Side-chain swaps in a nanobody designed against a HicA family toxin

The starting design is a 122-residue nanobody modelled with its CDR2 and CDR3 loops against a largely helical face of a type II toxin-antitoxin system HicA family toxin from Aphanothecaceae.

Starting design: QVQLQESGGGLVQPGGSLTLSCAASGYTGSIKVMGWFRQAPGKENEGVAAIFINFSLETYADSVKGRFTISRDNAKDTVYLRMNSLKPEDTAIYYCASTNSFKTGVEDMDYWGQGTQVTVSS

Target: MNYPKIRYRELEKVILSLNFISLSTEGTQKVFEHPSGALIILPDYSENQEVSPTHIAAIARILDEFNIMNKLDFETFLENSLSFSTK

Predicted structure:
């Protein structure tokens, strides 16, 4: 359950790379919709703000439930997309 | 089975540039990551750059950030490593590798090319 530390701009790039589109809202929330009907809703993170592990876990569940990416694959992808392992 | 073939290595002076190519063939539809690794004399193999094929997302070792760029030809199963501002410490055999998982570690690669030598020498 140890997610890598990820900034919002990096997470947004990942979400969009999975075919989500960003929706405009009148509020401050970040809303993303997938063609399958999956919806990701996040608070108004700034670009450099680290994303809460709770939100990352919720995204992982949503992706798995809508058959976009299984939870293990998403966790592996996040861990490996930010930097090479030094081991 | 996947086959990987590197090309583009050679001798270059410090500050110079080279572009490496890696062509993949065989059962390439399951590839999730392609990457470049290098092994200098007397050192362990280390990751240089990787690209997540379906997402066009790249990651780099800290030692090459800002100098090297990995890219992919969308029409072919070919990835490139553009190396700028080369330093003597970049001297190594460079290997292309691929895996059917989202992992980028040297021990996680499923297939390896035979390598191409890059020598940066004054």
């Amino acid at each position: 359950m140890n997610y890598p530390k990820i900034r919002y701009r990096e997470l947004e790039k990942v979400i969009l790379s999975l075919n989500f589109i960003s929706l405009s809202t009148e509020g401050t929330q970040k809303v993303f919709e997938h063609p399958s009907g999956a919806l990701i809703i996040l608070p108004d993170y700034s670009e450099n703000q680290e994303v809460s592990p709770t939100h990352i876990a919720a995204i992982a569940r949503i992706l798995d439930e809508f058959n976009i990416m299984n939870k293990l694959d998403f966790e592996t992808f996040l861990e490996n997309s930010l930097s090479f392992s030094t081991k | 089975q996947v086959q990987l073939q590197e090309s583009g290595g050679g001798l270059v002076q410090p500050g110079g540039s080279l572009t490496l190519s890696c062509a993949a063939s065989g059962y390439t539809g399951s590839i999730k990551v392609m990457g470049w690794f290098r092994q200098a004399p007397g050192k362990e193999n280390e990751g240089v750059a990787a690209i997540f094929i379906n997402f066009s997302l790249e990651t780099y070792a800290d030692s090459v950030k800002g100098r090297f760029t990995i890219s992919r030809d969308n029409a072919k199963d070919t990835v490139y490593l553009r190396m700028n501002s080369l330093k003597p410490e970049d001297t190594a055999i460079y290997y292309c590798a691929s895996t059917n998982s989202f992992k980028t570690g040297v021990e996680d690669m499923d297939y390896w090319g035979q390598g191409t030598q890059v020598t940066v020498s004054s």

Numbering is sequential along each chain and follows no antibody scheme. In the binder's CDR2, F52, F55 and L57 gather around target F77, with F55 and L57 also reaching the helix that carries target S17. In CDR3, F102 meets F77 as well, K103 lies against target T76, and T104 hydrogen-bonds to target N80. Target F84 rests against the binder's A50, T59, T104 and framework F37.

All structures and binding outcomes here are predicted, and none is measured. Each candidate is made from the running best and compared with it, beginning with the starting design.

Candidate 1. The swap F102D replaces a CDR3 ring that lies against target M69, D73, T76 and F77. Predicted affinity is far lower, and the model finds no reliable pose. Aspartate probably fails to cover the nonpolar side chains here, and it would bring a negative charge close to target D73.

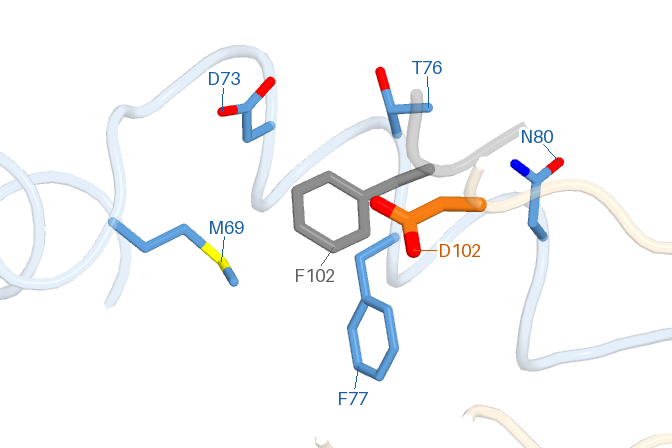
F102D beside target M69, D73, T76, F77 and N80, with the old side chain in gray, the new one in orange and target residues in blue. These views use one predicted model apiece and draw its polar contacts as dashes; the text counts only contacts that most of the models share.

Candidate 2. F102P puts proline in place of the same ring, between target M69, D73, T76 and F77. This candidate is much less likely to bind, by the model, and has no dependable placement. Proline is uncharged but short and restricts the backbone, so lost reach or a distorted loop could be responsible.

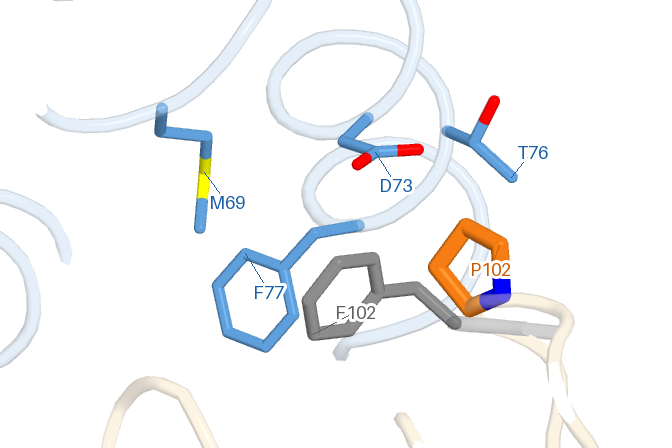
F102P with target M69, D73, T76 and F77.

Candidate 3. E107S shortens and neutralizes a CDR3 residue that only grazes target K87. Predicted affinity is essentially unchanged, and the starting design remains the running best. Serine grazes K87 too, suggesting that the opposite charges contribute little at this edge.

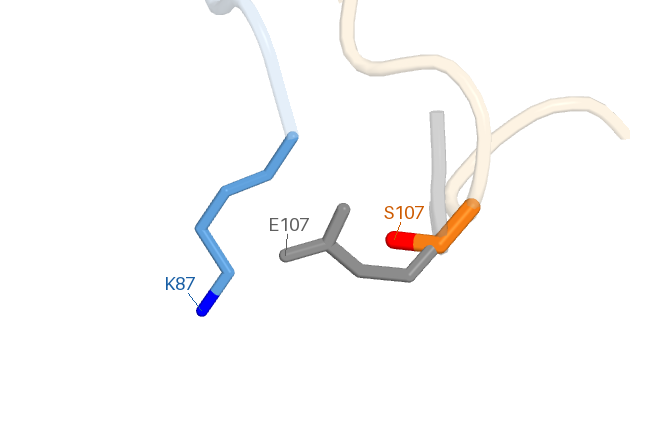
E107S near target K87.

Candidate 4. F52D and F102G remove two rings, the first against target F77, N80 and S81, the second against target M69, D73, T76 and F77. The result is a far poorer predicted binder, which the model cannot place with confidence. Target F77 would lose two aromatic neighbours at once, though the cost of each is not separable.

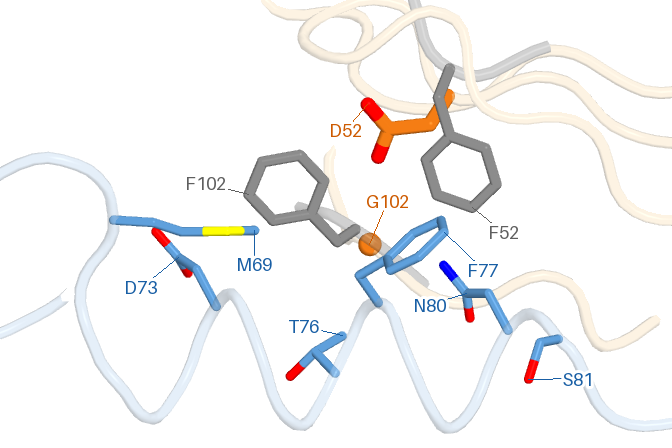
F102G and F52D with target M69, D73, T76, F77, N80 and S81.

Candidate 5. F52H is combined with F55M. F52 contacts target F77, N80 and S81, while F55 spans target S17, L18, M69 and F77. The candidate is predicted to bind more weakly, and its pose is uncertain. Histidine's smaller, more polar ring may cover F77 less well, but methionine could also contribute.

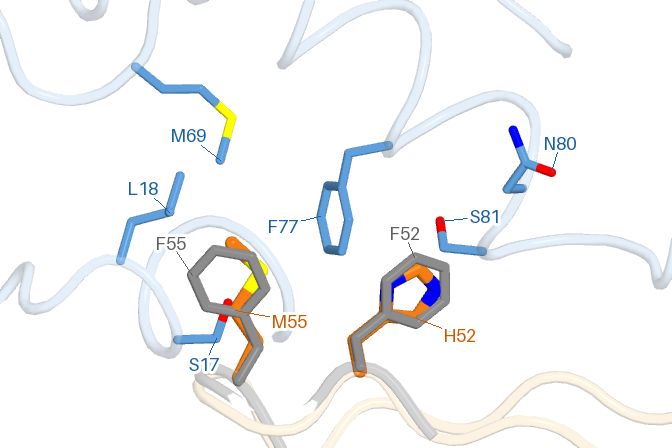
F55M and F52H with target S17, L18, M69, F77, N80 and S81.

Candidate 6. F52V and L57I alter the ring on target F77, N80 and S81 and the leucine along target K13, V14, S17 and F77. Predicted affinity is much lower, with no trustworthy pose. Both new residues are hydrophobic but branch next to the backbone, so shape and reach probably matter here beyond hydrophobicity alone.

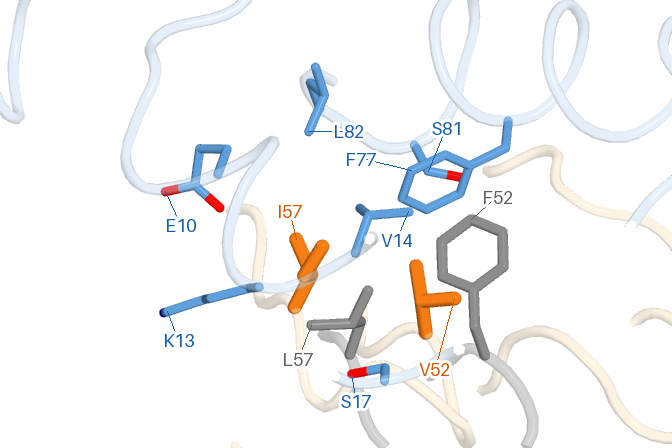
L57I and F52V with target K13, V14, S17, F77 and S81.

Candidate 7. A50W and T104Y enlarge two residues that touch target F84, and T104 also hydrogen-bonds to target N80. By the model, the candidate is far less likely to bind, and no convincing complex emerges. Two large rings may crowd the space F84 occupies, although either swap could be the main cause.

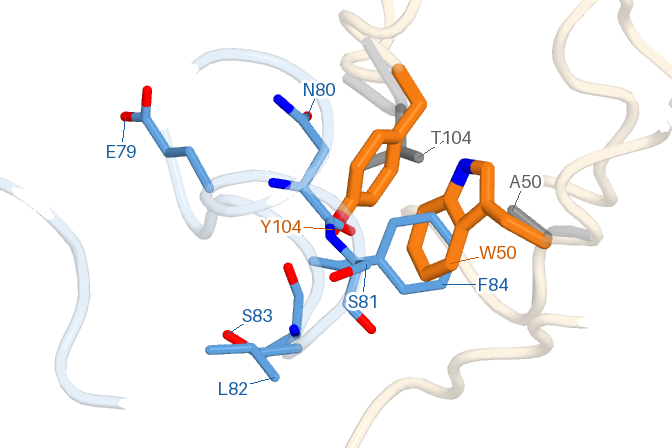
T104Y and A50W laid onto the earlier design's pose, with target N80, S81, S83 and F84.

Candidate 8. I53T in CDR2 and S101T in CDR3 change residues that make no consistent contact with the target. This candidate is a better predicted binder and becomes the running best, with both swaps carried forward. Neither threonine touches the target steadily, but the binder's F55 now reaches target V14. An indirect effect on loop shape is plausible, though the contacts do not establish a cause.

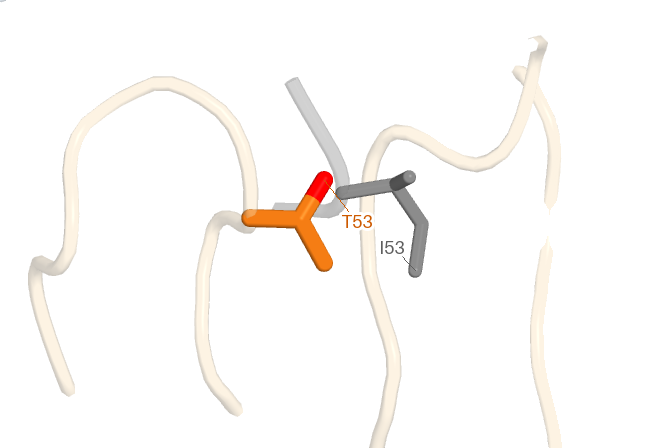
I53T, with no target residue close enough to be drawn.

Candidate 9. F55Y adds a hydroxyl to the ring against target V14, S17, L18, M69 and F77, and F102N replaces the ring against target M69, D73, T76 and F77. The candidate is predicted to bind much more weakly, and its placement is unresolved. Losing the ring at 102 could suffice, judging by candidates 1 and 2, but tyrosine's share is unknown.

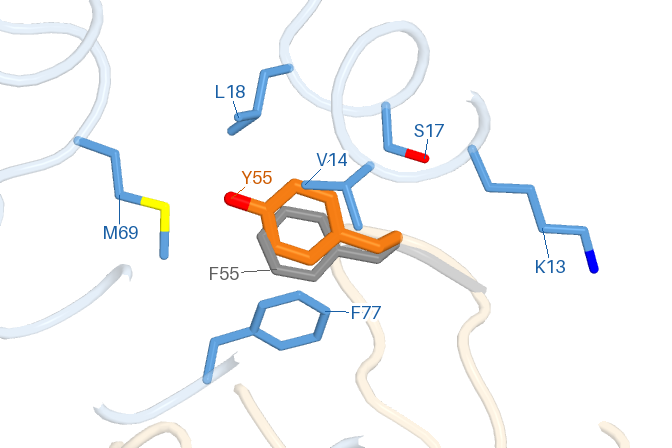
F55Y laid onto the earlier design's pose, with target V14, S17, L18, M69 and F77.

Candidate 10. T104V exchanges a hydroxyl for a methyl in a residue that touches target F84 and bonds to target N80 through both backbone and side chain. Predicted affinity is lower. Valine keeps the backbone hydrogen bond and lies against N80 and F84, but the side-chain bond is gone. Elsewhere, the binder's L57 gains target S17 and F55 loses target V14. As the two residues are similar in shape, the missing hydroxyl is the likely cause.

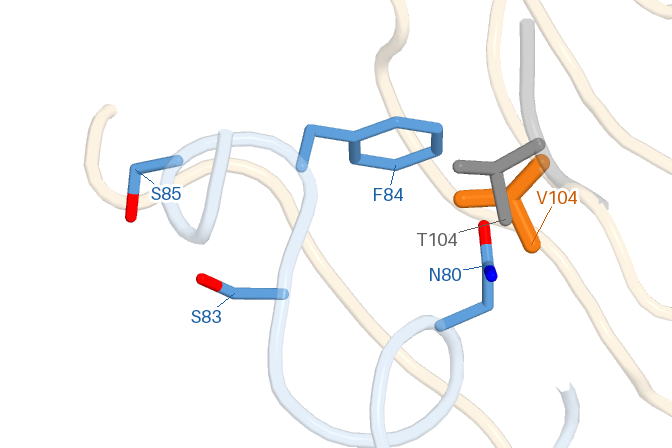
T104V with target N80, S83, F84 and S85.

Candidate 11. F55Q puts a flexible amide in place of the ring on target V14, S17, L18, M69 and F77. The candidate is predicted to bind more tightly, and Q55 joins the running best. Glutamine touches only S17 and F77, but the binder's L57 gains target V14 and S17, and T59 gains a hydrogen bond to the backbone of target S81. A slimmer side chain may let the rest of CDR2 settle closer.

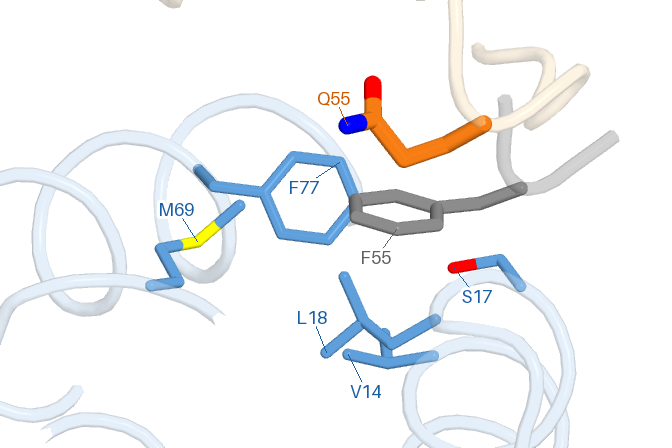
F55Q with target V14, S17, L18, M69 and F77.

Candidate 12. Q55W introduces a double ring where glutamine touches target S17 and F77. It yields a much poorer predicted binder. Tryptophan adds contacts with target L18 and M69, yet the binder's L57 loses target V14 and T59 loses its bond to target S81. This partly reverses candidate 11 and suggests that bulk at 55 holds its neighbours away from the target.

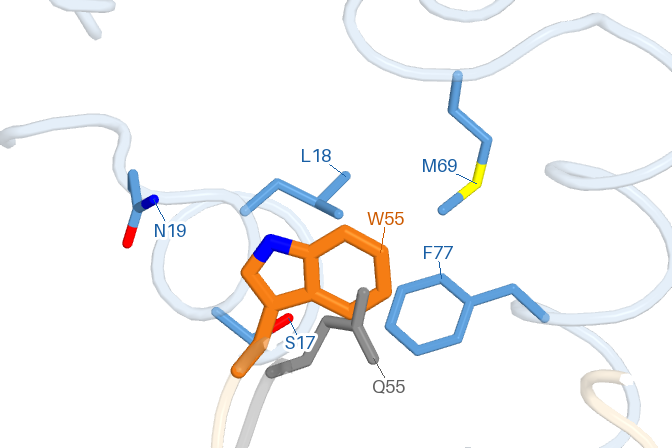
Q55W with target S17, L18, M69 and F77.

Candidate 13. Q55Y and T104V replace the glutamine on target S17 and F77 and the threonine hydrogen-bonded to target N80. Predicted affinity is far lower. The pose shifts, with Y55 touching target M69 and bonding to target D73, while V104 touches target N80 and F84 without hydrogen bonds. The binder's F52 loses N80 and S81, L57 trades target K13 for L18 and M69, and D62 meets target S85. The new contacts apparently cannot make up for the loosened hold on N80.

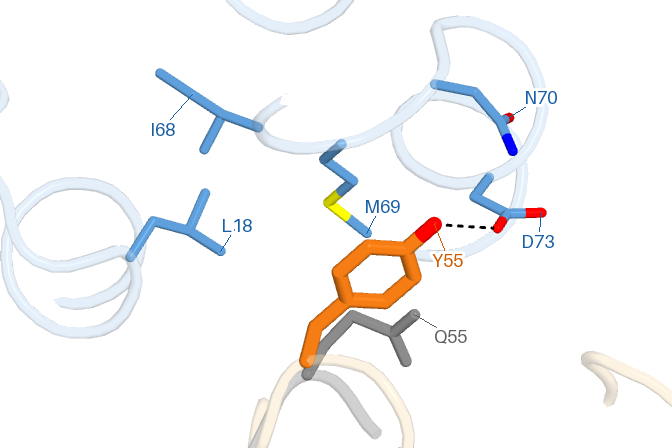
Q55Y with target L18, M69 and D73, the old binder laid onto the new pose.

Candidate 14. F52I and Q55I place isoleucine at two sites bordering target F77, where F52 also meets target N80 and S81 and Q55 meets target S17. The model rates this candidate much less likely to bind and settles on no firm pose. As in candidate 6, a branched side chain may substitute badly for the flat ring at 52, though I55 may also matter.

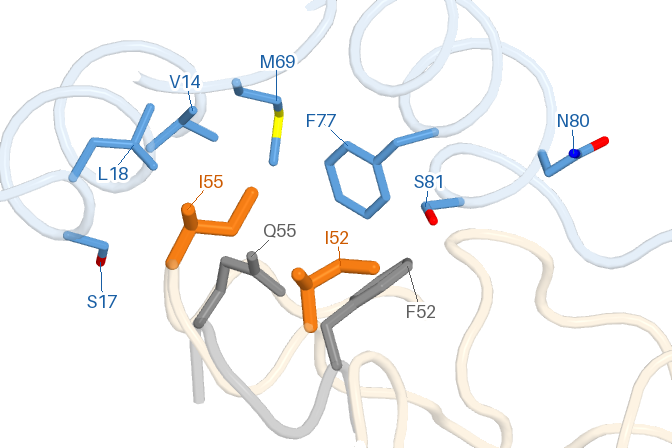
Q55I and F52I with target S17, L18, F77, N80 and S81.

Candidate 15. F52M and F102W change the ring on target F77, N80 and S81 and the ring on target M69, D73, T76 and F77. Much weaker binding is predicted, without a credible pose. Both sites stay hydrophobic, which suggests a need for close shape matching at one or both.

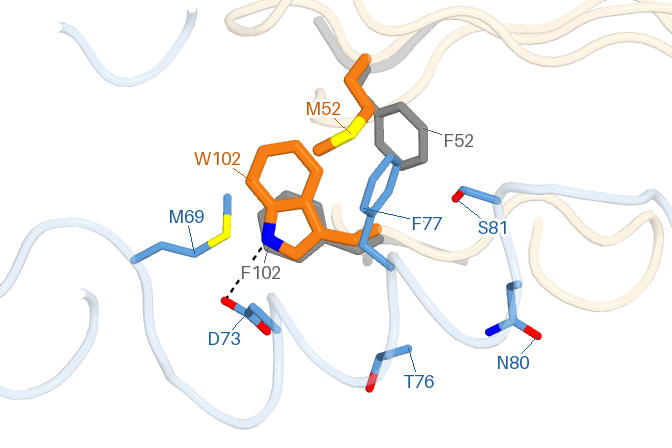
F102W and F52M with target M69, D73, T76, F77, N80 and S81.

Candidate 16. S56G alters a CDR2 residue with no lasting target contact, and T104N alters the threonine that touches and hydrogen-bonds to target N80. Predicted affinity is higher, and both swaps enter the running best. N104 keeps the backbone bond to N80, bonds to the backbones of target N80, S83 and S85, and touches N80 and F84. The binder's T59 loses its bond to target S81. An amide can both donate and accept hydrogen bonds, which probably suits this exposed backbone, but G56, still out of contact, may help by changing the loop's turn.

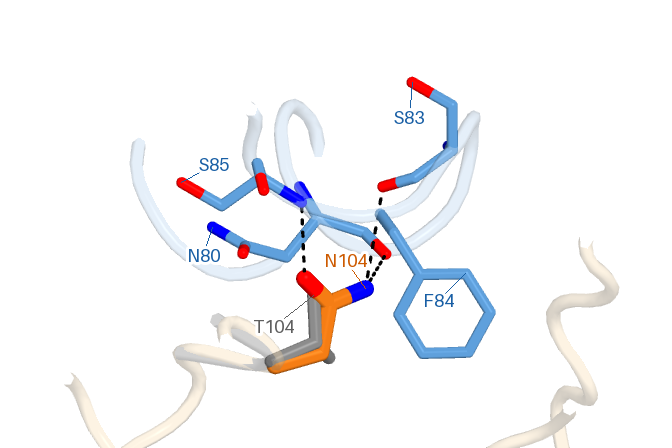
T104N with target N80, S83, F84 and S85.

Candidate 17. T59D and N104I come together. T59 now bonds to the backbone of target N80 and touches target S83 and F84, beside the bonds from N104 to N80, S83 and S85. The candidate is far less likely to bind, by the model, and its position on the target is doubtful. Neither new side chain normally donates a hydrogen bond, so backbone carbonyls on the target may be left without partners.

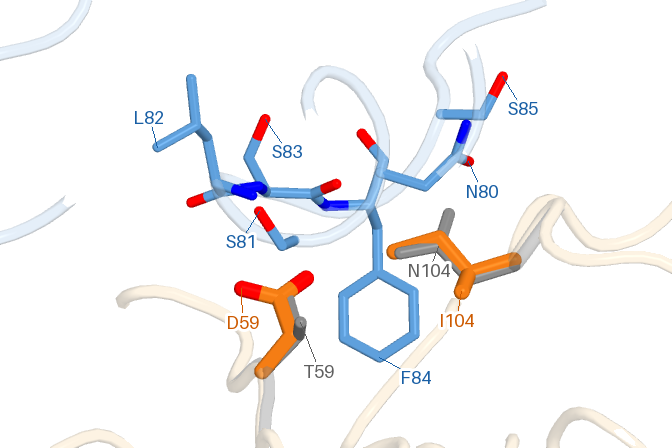
N104I and T59D laid onto the earlier design's pose, with target N80, S83, F84 and S85.

Candidate 18. D108G removes a CDR3 side chain that just brushes target S85. Predicted affinity is about the same, and the swap is not kept. Glycine brushes target K87 instead, and the binder's K103 loses target T76, suggesting that these outer contacts carry little weight.

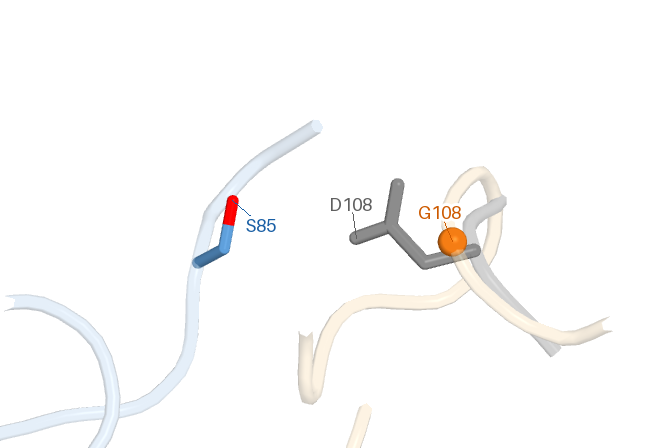
D108G near target S85.

Candidate 19. F52Y adds a hydroxyl to the ring against target F77, N80 and S81. The candidate is a poorer predicted binder. Tyrosine keeps F77 and S81 and bonds to the backbone of N80, but the binder's N104 loses its backbone bond and its packing with N80. The new bond seems to come at the expense of a more useful arrangement.

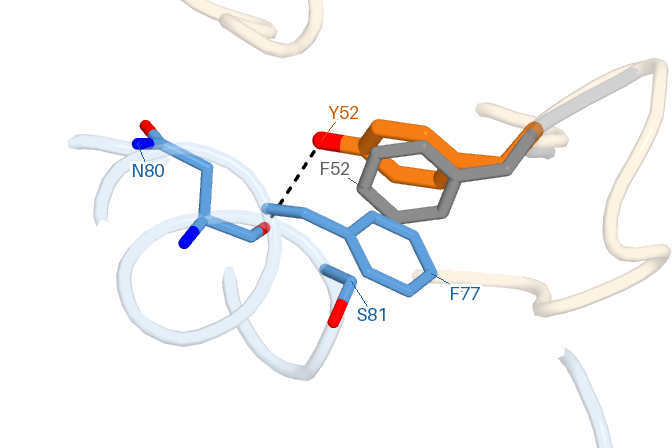
F52Y with target F77, N80 and S81.

The best design overall is candidate 16, which carries I53T, F55Q, S56G, S101T and T104N. It is predicted to bind far more tightly than the starting design, and its modelled interface is confident.

Final design: QVQLQESGGGLVQPGGSLTLSCAASGYTGSIKVMGWFRQAPGKENEGVAAIFTNQGLETYADSVKGRFTISRDNAKDTVYLRMNSLKPEDTAIYYCASTNTFKNGVEDMDYWGQGTQVTVSS

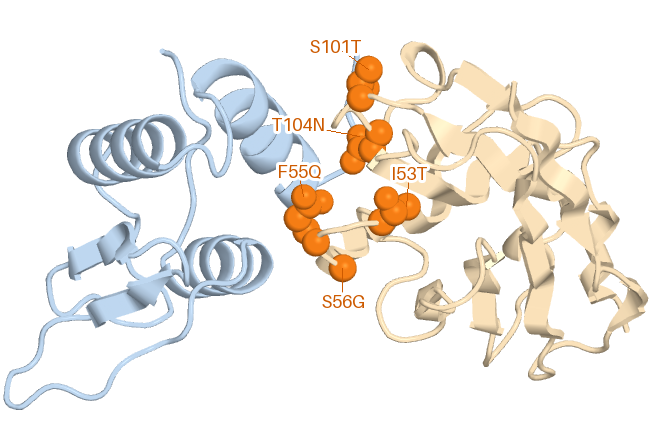
The final complex, with the target in pale blue, the binder in pale orange and side chains that differ from the start as orange spheres.

The predictions favor a binder that surrounds target F77 with well-fitted nonpolar side chains: phenylalanine at binder positions 52 and 102, and leucine at 57 reaching toward target K13, V14 and S17. Every candidate that changes one of these is a poorer predicted binder, although only 52 and 102 are changed alone. At binder position 55, glutamine is favored over phenylalanine and especially tryptophan, even though the rings touch more of the target.

Along target N80 to S85, the predictions favor compact, neutral hydrogen-bonding side chains, with asparagine at binder position 104 and threonine at 59, while a small A50 sits beside target F84. T53, G56 and T101 accompany predicted gains without individual credit, and the swaps at 107 and 108 make little difference. The changes to avoid, by the model, are removing the ring at 102, adding a hydroxyl at 52, adding bulk at 55 and making 104 nonpolar, and probably also crowding target F84 with large rings.